# Side-chain changes in a minibinder against PhnO

This site on the actinomycete protein PhnO asks a binder to satisfy different kinds of chemistry at once: an exposed strand edge, a helix face where alanines lie among long polar side chains, and a charged loop. The binder, 88 residues long, meets it mainly with its third helix and third strand. All structures and binding outcomes here are predictions, with no experimental measurements behind them.

Target sequence: MHIRPIHQGDAPRLAVLLEQLGYPSTEKDVRHRLGYWLDDRASHLLGADDDGVLAGVAALHVTPIIEVTGKFARLVAIVVDADSRHRGAGRALMAAAEQRARAAGCLFMEVTSDRERLPAHRFYESLGYTDTHESSRRFIRRLTPADPARSTTLD

Starting binder: DFSALAQAFARNFEENFKEILRSGALRFAIDLPEKVLDMIEELGEQAKNPRLEVLGEKDGVYRFRLSLDVDGIEFSYEFDVPEAKIRQ

In silico complex, binder last:
């Protein structure tokens, strides 16, 4: 197993991995997403290649910090083929992502995981990640488009 | 013989890898996206036993695989090099 860049040619296999993991995606949708992921200099895709078969992907984004001089990496997604999880693809991808972040000069790496995903929590803890849920909360607001037709017609 | 030429290029590349990185010559020898070249340069300082394998040739263009061992993690990059650049 080795780590390599992701290419547009990986879109069919990525669509299979995403569907397998509960994120249905067409090959066309995946090619569209790859378009902006491959173009963005702050975003990075790492593929775990097992004898010519893509076994998983890690996606990370490098963000500058305003409070101190530096930057950090956020693991945006990690997707591993179900048949490859016990073969160490997840650990290999995390190690590669951390090394990529280190090489970019990142001070730390963060990841967010849903509360009910206990095996993922244990996985990150086994890699040395610290759970910060007691000192930090995540707030989300859905952004809906403004309704200019309603505003315009009322006037 | 194109195979012998490509093998000589690969050996020279491997032997001089750190100097190729420091001199900035990588970007002139290899046609890869800037983000991938940045990754090779940044990871390459820590790499052990860089290896350049010849994968094949077609119409005077050679395909290579660069393998970098960084802290036990193997990073791999495939690219094409025209014969004219190999002779440089």
């Amino acid at each position: 197993m080795h780590i390599r860049p992701i290419h547009q040619g990986d879109a069919p296999r990525l669509a299979v991995l995403l569907e397998q993991l509960g994120y249905p995606s067409t090959e066309k949708d995946v090619r569209h997403r790859l378009g902006y992921w491959l173009d963005d200099r702050a975003s990075h895709l790492l593929g775990a290649d097992d004898d010519g078969v893509l076994a998983g992907v890690a996606a990370l984004h490098v963000t500058p910090i305003i409070e101190v001089t530096g930057k950090f990496a956020r693991l945006v997604a990690i997707v591993v083929d179900a048949d490859s999880r016990h073969r160490g693809a997840g650990r290999a991808l995390m190690a590669a992502a951390e090394q990529r972040a280190r090489a970019a000069g990142c001070l730390f790496m963060e990841v967010t995981s849903d509360r009910e995903r206990l095996p993922a929590h244990r996985f990150y803890e086994s890699l040395g990640y610290t759970d910060t849920h007691e000192s930090s909360r995540r707030f989300i607001r859905r952004l809906t488009p403004a309704d200019p037709a309603r505003s315009t017609t009322l006037d | 013989d194109f195979s012998a030429l490509a093998q000589a290029f690969a050996r020279n590349f491997e032997e001089n890898f750190k100097e190729i990185l420091r001199s900035g010559a990588l970007r002139f020898a290899i046609d890869l996206p800037e983000k991938v070249l940045d990754m090779i340069e940044e990871l390459g300082e820590q790499a052990k036993n860089p290896r350049l394998e010849v994968l094949g040739e077609k119409d005077g263009v050679y395909r290579f695989r660069l393998s970098l061992d960084v802290d036990g993690i193997e990073f791999s990059y495939e690219f094409d090099v025209p014969e004219a650049k190999i002779r440089q």

Each mutant is made from, and compared with, the template, meaning the best design so far. Residues belong to the binder unless identified as the target's.

## D71I

D71, in a loop, grazes target Q99. Isoleucine here is predicted to yield a far looser binder, with no reliable placement on the target. So slight a contact hardly explains this; aspartate may help shape the loop.

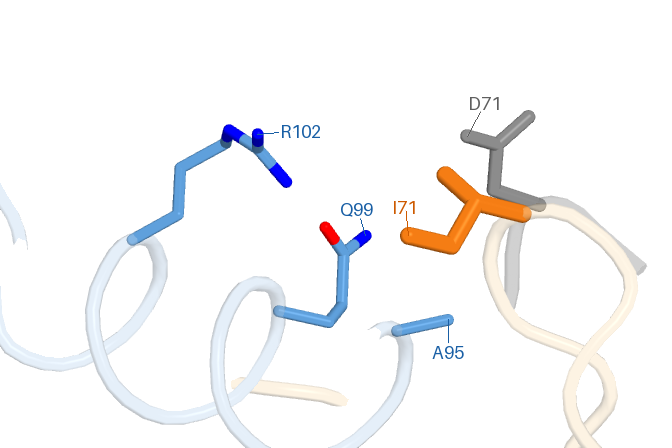
D71I overlaid on the template's pose near target A95, Q99 and R102, with the old side chain gray, the new one orange and target residues blue. Throughout, dashed lines are the polar contacts of just the one model drawn; some don't hold up in repeat predictions, and the text doesn't count them.

## V36T and I73V

V36 in helix 3 rests on target P5, and I73 in strand 3 on target A95 and A96. Per the model, the pair probably boosts affinity, and this mutant becomes the template. T36 makes no lasting contact, V73 keeps both alanines, and F75 now reaches target Q99. The smaller valine may let the strand settle, but neither change is tested alone.

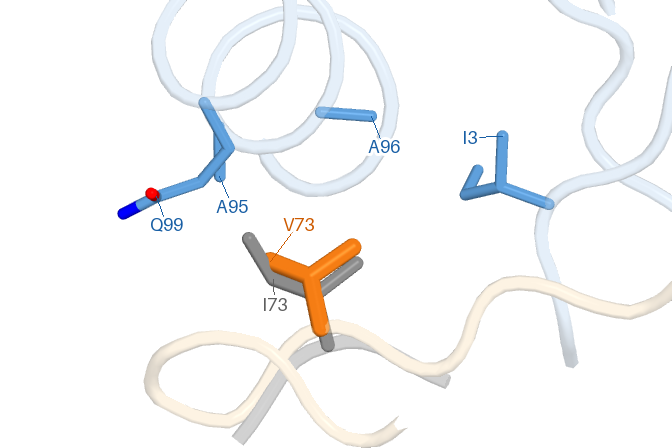
I73V beside target I3, A95, A96 and Q99.

## D71V

In this template, D71 hydrogen-bonds to target Q99. With valine, modelled engagement wanes sharply and no dependable pose emerges. Both branched hydrophobic replacements fare badly, suggesting that the loop needs aspartate's polarity or backbone preferences.

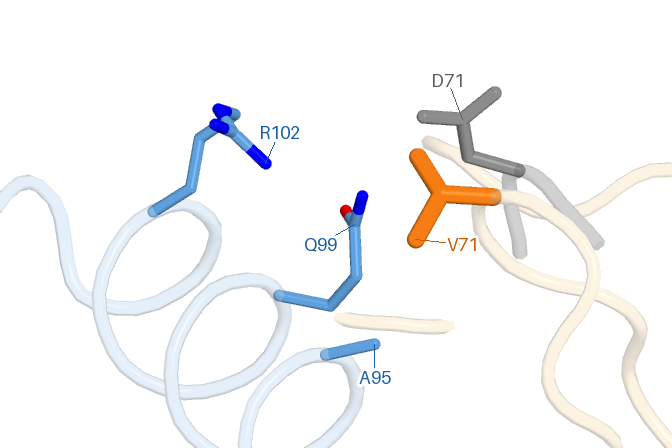
D71V overlaid on the template's pose near target A95, Q99 and R102.

## E34W and Q46V

In helix 3, E34 forms a salt bridge with target R41, while Q46 brushes target Q99, R102 and A103. Given both changes, the binder is expected to bind much as before. W34 lies against target R41, V46 has no steady partner, and K35's contacts shift. New packing may offset the lost bridge; neither change is kept.

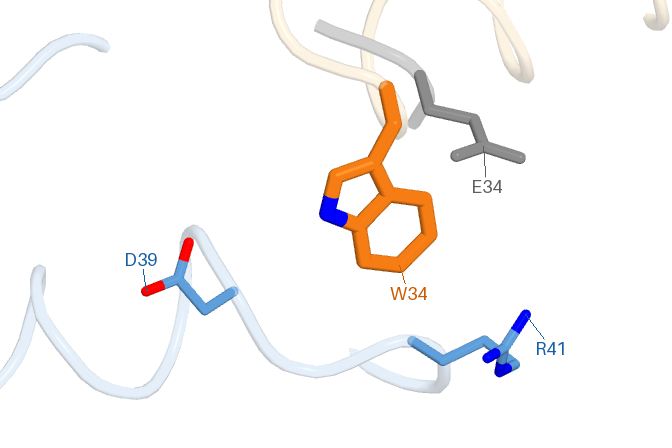
E34W beside target D39 and R41.

## Q46V and F75Y

The lightly engaged Q46 changes along with F75, which reaches from strand 3 to target I3, A96 and Q99. Computed binding strength seems lower than the template's. V46 only skims target Q99, Y75 and D71 lose it, and M39 and L43 lose packing too. Tyrosine's hydroxyl may fit poorly here, though its effect is not isolated.

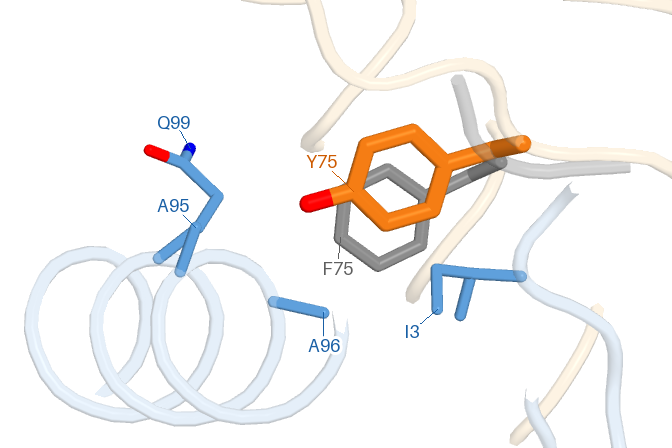
F75Y among target I3, A95, A96 and Q99.

## F75L

This change alone removes the ring lying against target I3, A96 and Q99. It is predicted to yield a much looser binder, with no convincing pose. Leucine is also hydrophobic, so the ring's size and shape probably matter.

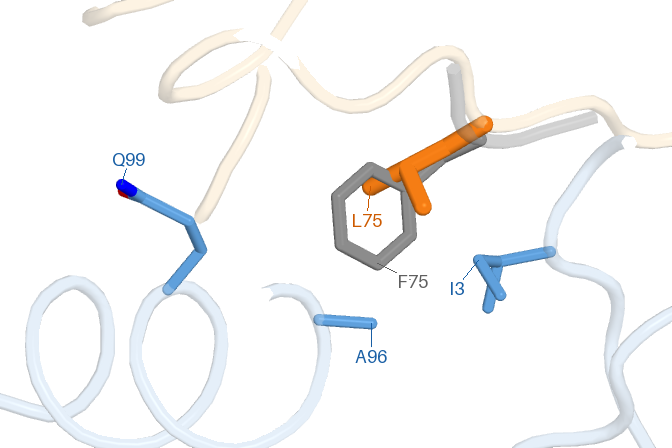
F75L overlaid on the template's pose near target I3, A96 and Q99.

## E42Q

E42 in helix 3 pairs with the charge of target R100 and touches target A103. Per the model, glutamine probably does not alter affinity, and the template stays. Q42 keeps the alanine contact and hydrogen-bonds to the arginine, apparently an adequate substitute for the salt bridge.

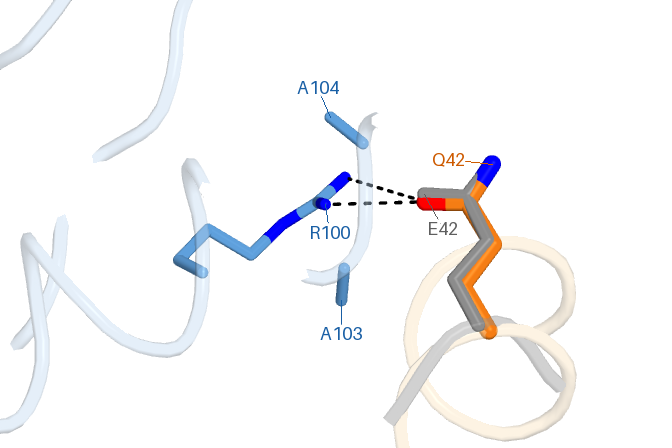
E42Q beside target R100, A103 and A104.

## L43F

L43 in helix 3 sits against target A103. With phenylalanine, predicted engagement falls steeply and the binder cannot be placed with confidence. The ring may be hard to accommodate in this particular template.

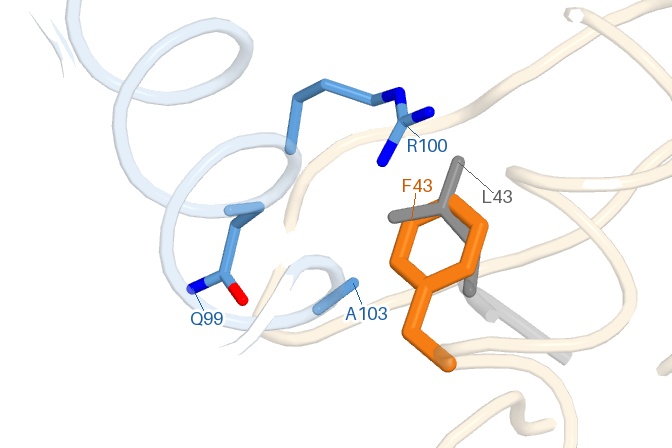
L43F overlaid on the template's pose near target Q99, R100 and A103.

## E74L and F75L

E74 touches target H2 and pairs its backbone with target I3, while F75 covers target I3, A96 and Q99. Given leucine at both, the binder is expected to bind worse. L74 preserves its contacts, as suits a pairing made through the backbone, but L75 reaches only target I3. That lost packing is the likely cost; why the pair suffers less than F75L alone is unclear.

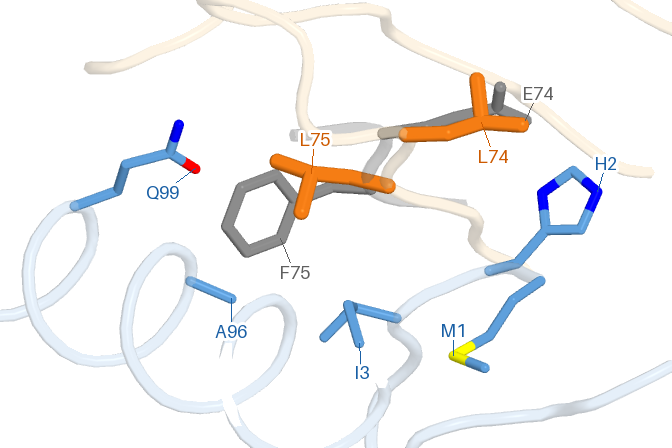
E74L and F75L beside target M1, H2, I3, A96 and Q99.

## F75N

A small amide replaces the ring that contacts target I3, A96 and Q99. Predicted binding strength seems far below the template's, and no trustworthy pose results. Asparagine presumably lacks the bulk and nonpolar surface to cover this patch.

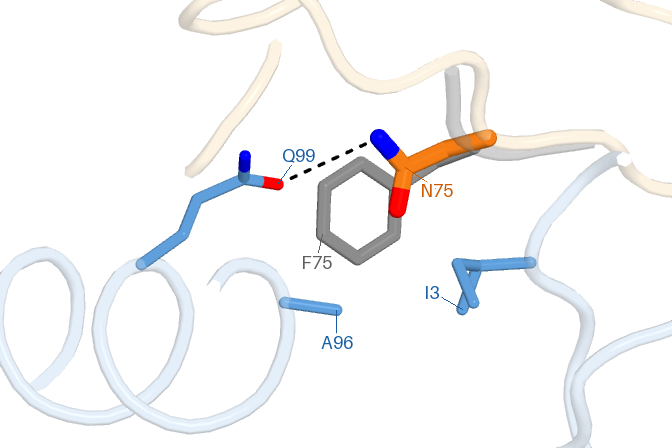
F75N near target I3, A96 and Q99.

## Q46L

Q46 makes only glancing contact with target Q99, R102 and A103. Leucine is predicted to yield a tighter binder and joins the template. It nestles against target R102 and A103, probably matching the arginine's hydrocarbon stem and the alanine's methyl group, which the shorter valine does not engage.

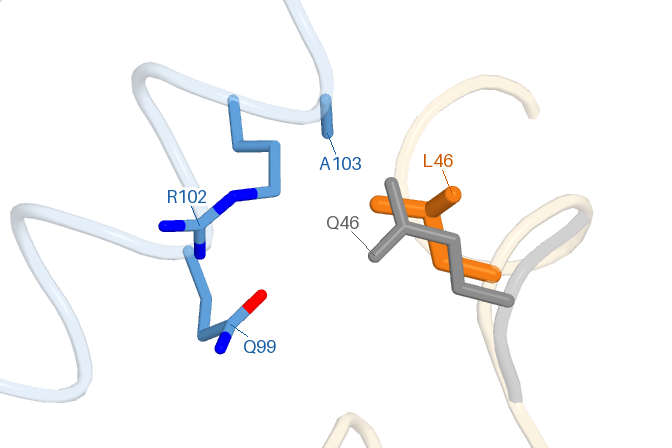
Q46L beside target Q99, R102 and A103.

## V73W and Y77W

On strand 3, V73 meets target A95 and A96, and Y77 meets target P5. Per the model, tryptophan at both probably lowers affinity greatly. No reliable complex forms. The added bulk may disrupt strand pairing, but this mutant cannot apportion the blame.

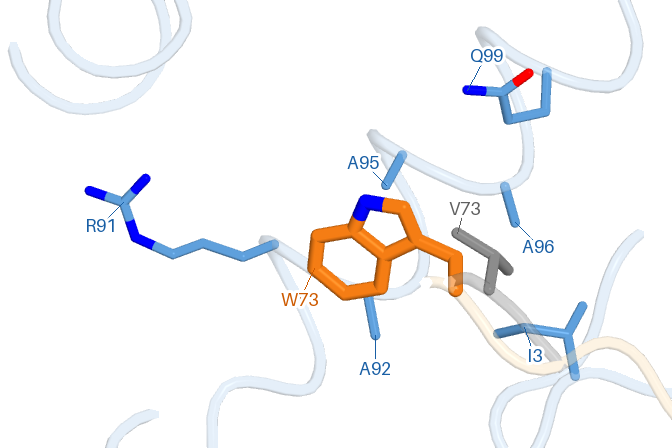
V73W near target I3, R91, A92, A95, A96 and Q99.

## M39E

M39 in helix 3 leans on target R100. With glutamate, modelled engagement intensifies, and the change is carried forward. E39 retains the packing and adds a salt bridge to the same arginine, the likely source of the gain.

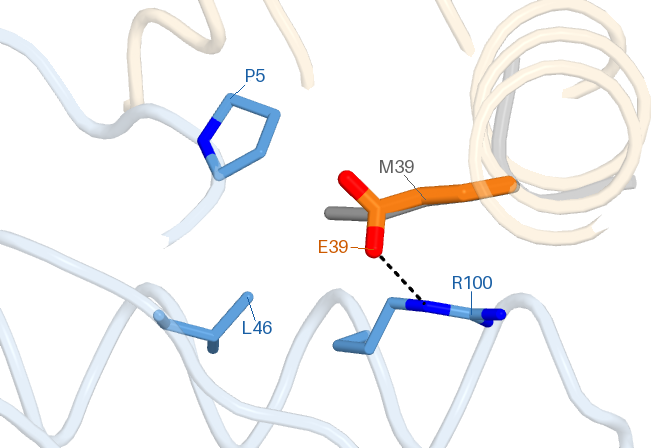
M39E beside target P5, L46 and R100.

## E34D and L43F

E34 now just brushes target R41, and L43 contacts target R100 and A103. Given both changes, the binder is expected to bind about as well as the template, which stays. D34 remains marginal, F43 adds target Q99, and binder L46 loses target R102. Tolerance of the ring seems to depend on context: Q46L, M39E or E34D could account for the difference from L43F alone.

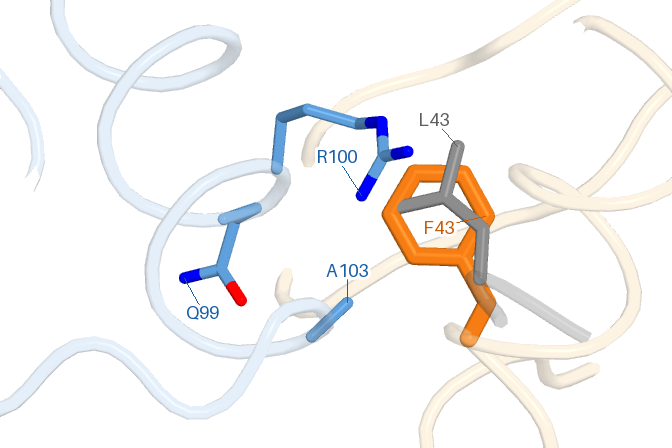
L43F beside target Q99, R100 and A103.

## V73W

Only V73, the partner of target A95 and A96, changes here. Computed binding strength seems lower than the template's. W73 shifts to target A92 and A95, F75 loses target Q99, and R27 approaches the like charge of target R41. The large ring probably nudges the binder out of its seat.

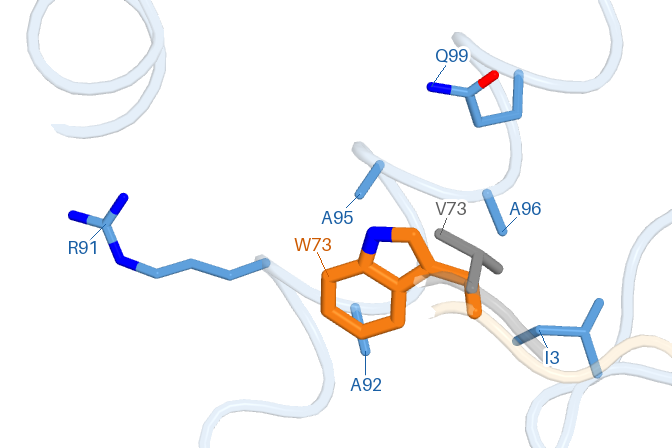
V73W among target I3, R91, A92, A95, A96 and Q99.

## L46W

Binder L46 rests on target R102 and A103. Tryptophan is predicted to yield an equivalent binder, so leucine stays. The ring touches the same residues, suggesting that this spot has room for bulk without rewarding it.

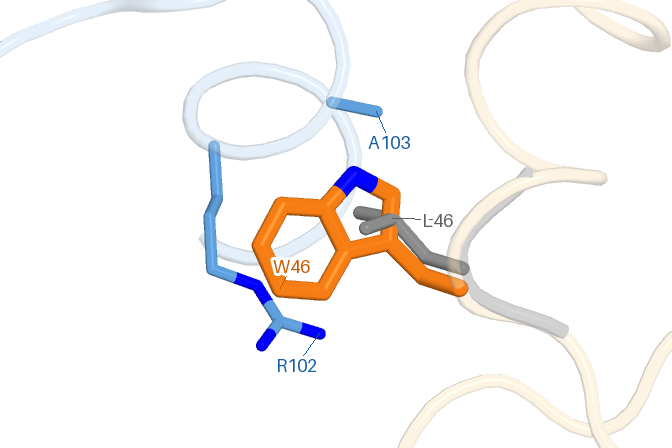
L46W beside target R102 and A103.

## D38W and V73W

D38 in helix 3 forms a salt bridge with target R41, and V73 covers target A95 and A96. Per the model, these changes probably lower affinity severely. W38 trades the bridge for packing, and W73 again moves to target A92 and A95. The drop exceeds that of V73W alone, implying an added cost from D38W in this setting.

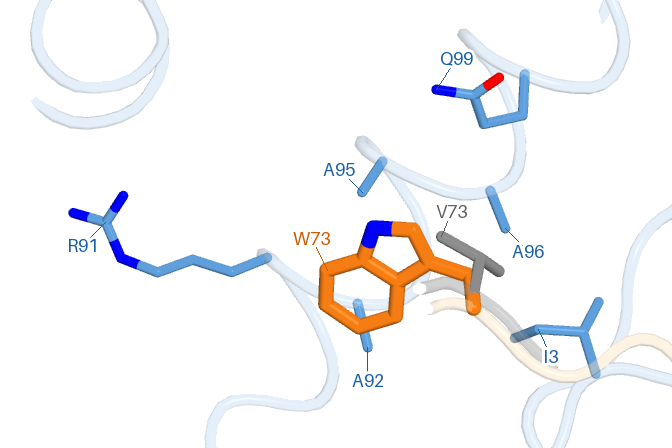
V73W in the double mutant, near target I3, R91, A92, A95, A96 and Q99.

## D38A

This change removes the carboxylate that pairs with target R41. The binder is expected to bind about the same, and the template stands. A38 has no stable target contact, so the bridge appears dispensable, and the cost of D38W more plausibly comes from bulk.

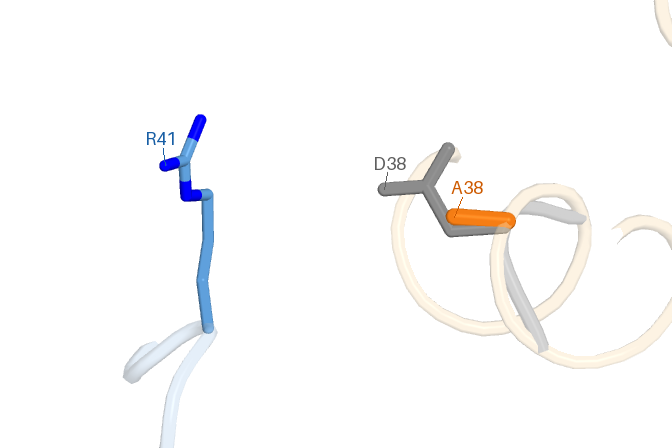
D38A beside target R41.

## The design with V36T, M39E, Q46L and I73V

The best design overall carries these four changes. It is predicted to bind far better than the start, through a confidently modelled interface.

Final binder: DFSALAQAFARNFEENFKEILRSGALRFAIDLPEKTLDEIEELGELAKNPRLEVLGEKDGVYRFRLSLDVDGVEFSYEFDVPEAKIRQ

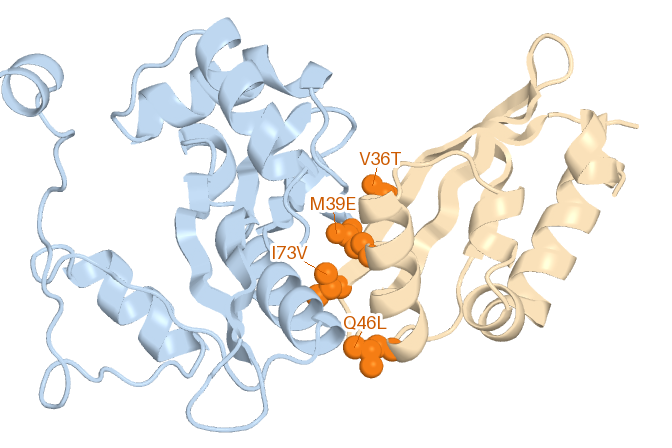
The final complex, with the target pale blue, the binder pale orange and side chains that differ from the start as orange spheres.

## What PhnO wants from a binder

The predictions favor a strand that pairs with target I3 through the backbones of positions 74 and 76. Phenylalanine at 75 outperforms every replacement tried, and a compact hydrophobic residue at 73 suits target A95 and A96. Y77 covers target P5, while K35 hydrogen-bonds to the backbone of target W37, L38, D40 and S43, though neither is probed alone.

Along helix 3, they favor glutamate at 39 facing target R100, and a hydrophobic residue at 46 long enough to reach target R102 and A103. Position 42 accepts glutamate or glutamine, the charges at 34 and 38 appear optional, and leucine is the safer choice at 43.

They disfavor branched hydrophobic residues in place of D71, smaller or more polar side chains at 75, and tryptophan at 73, especially with another at 38 or 77.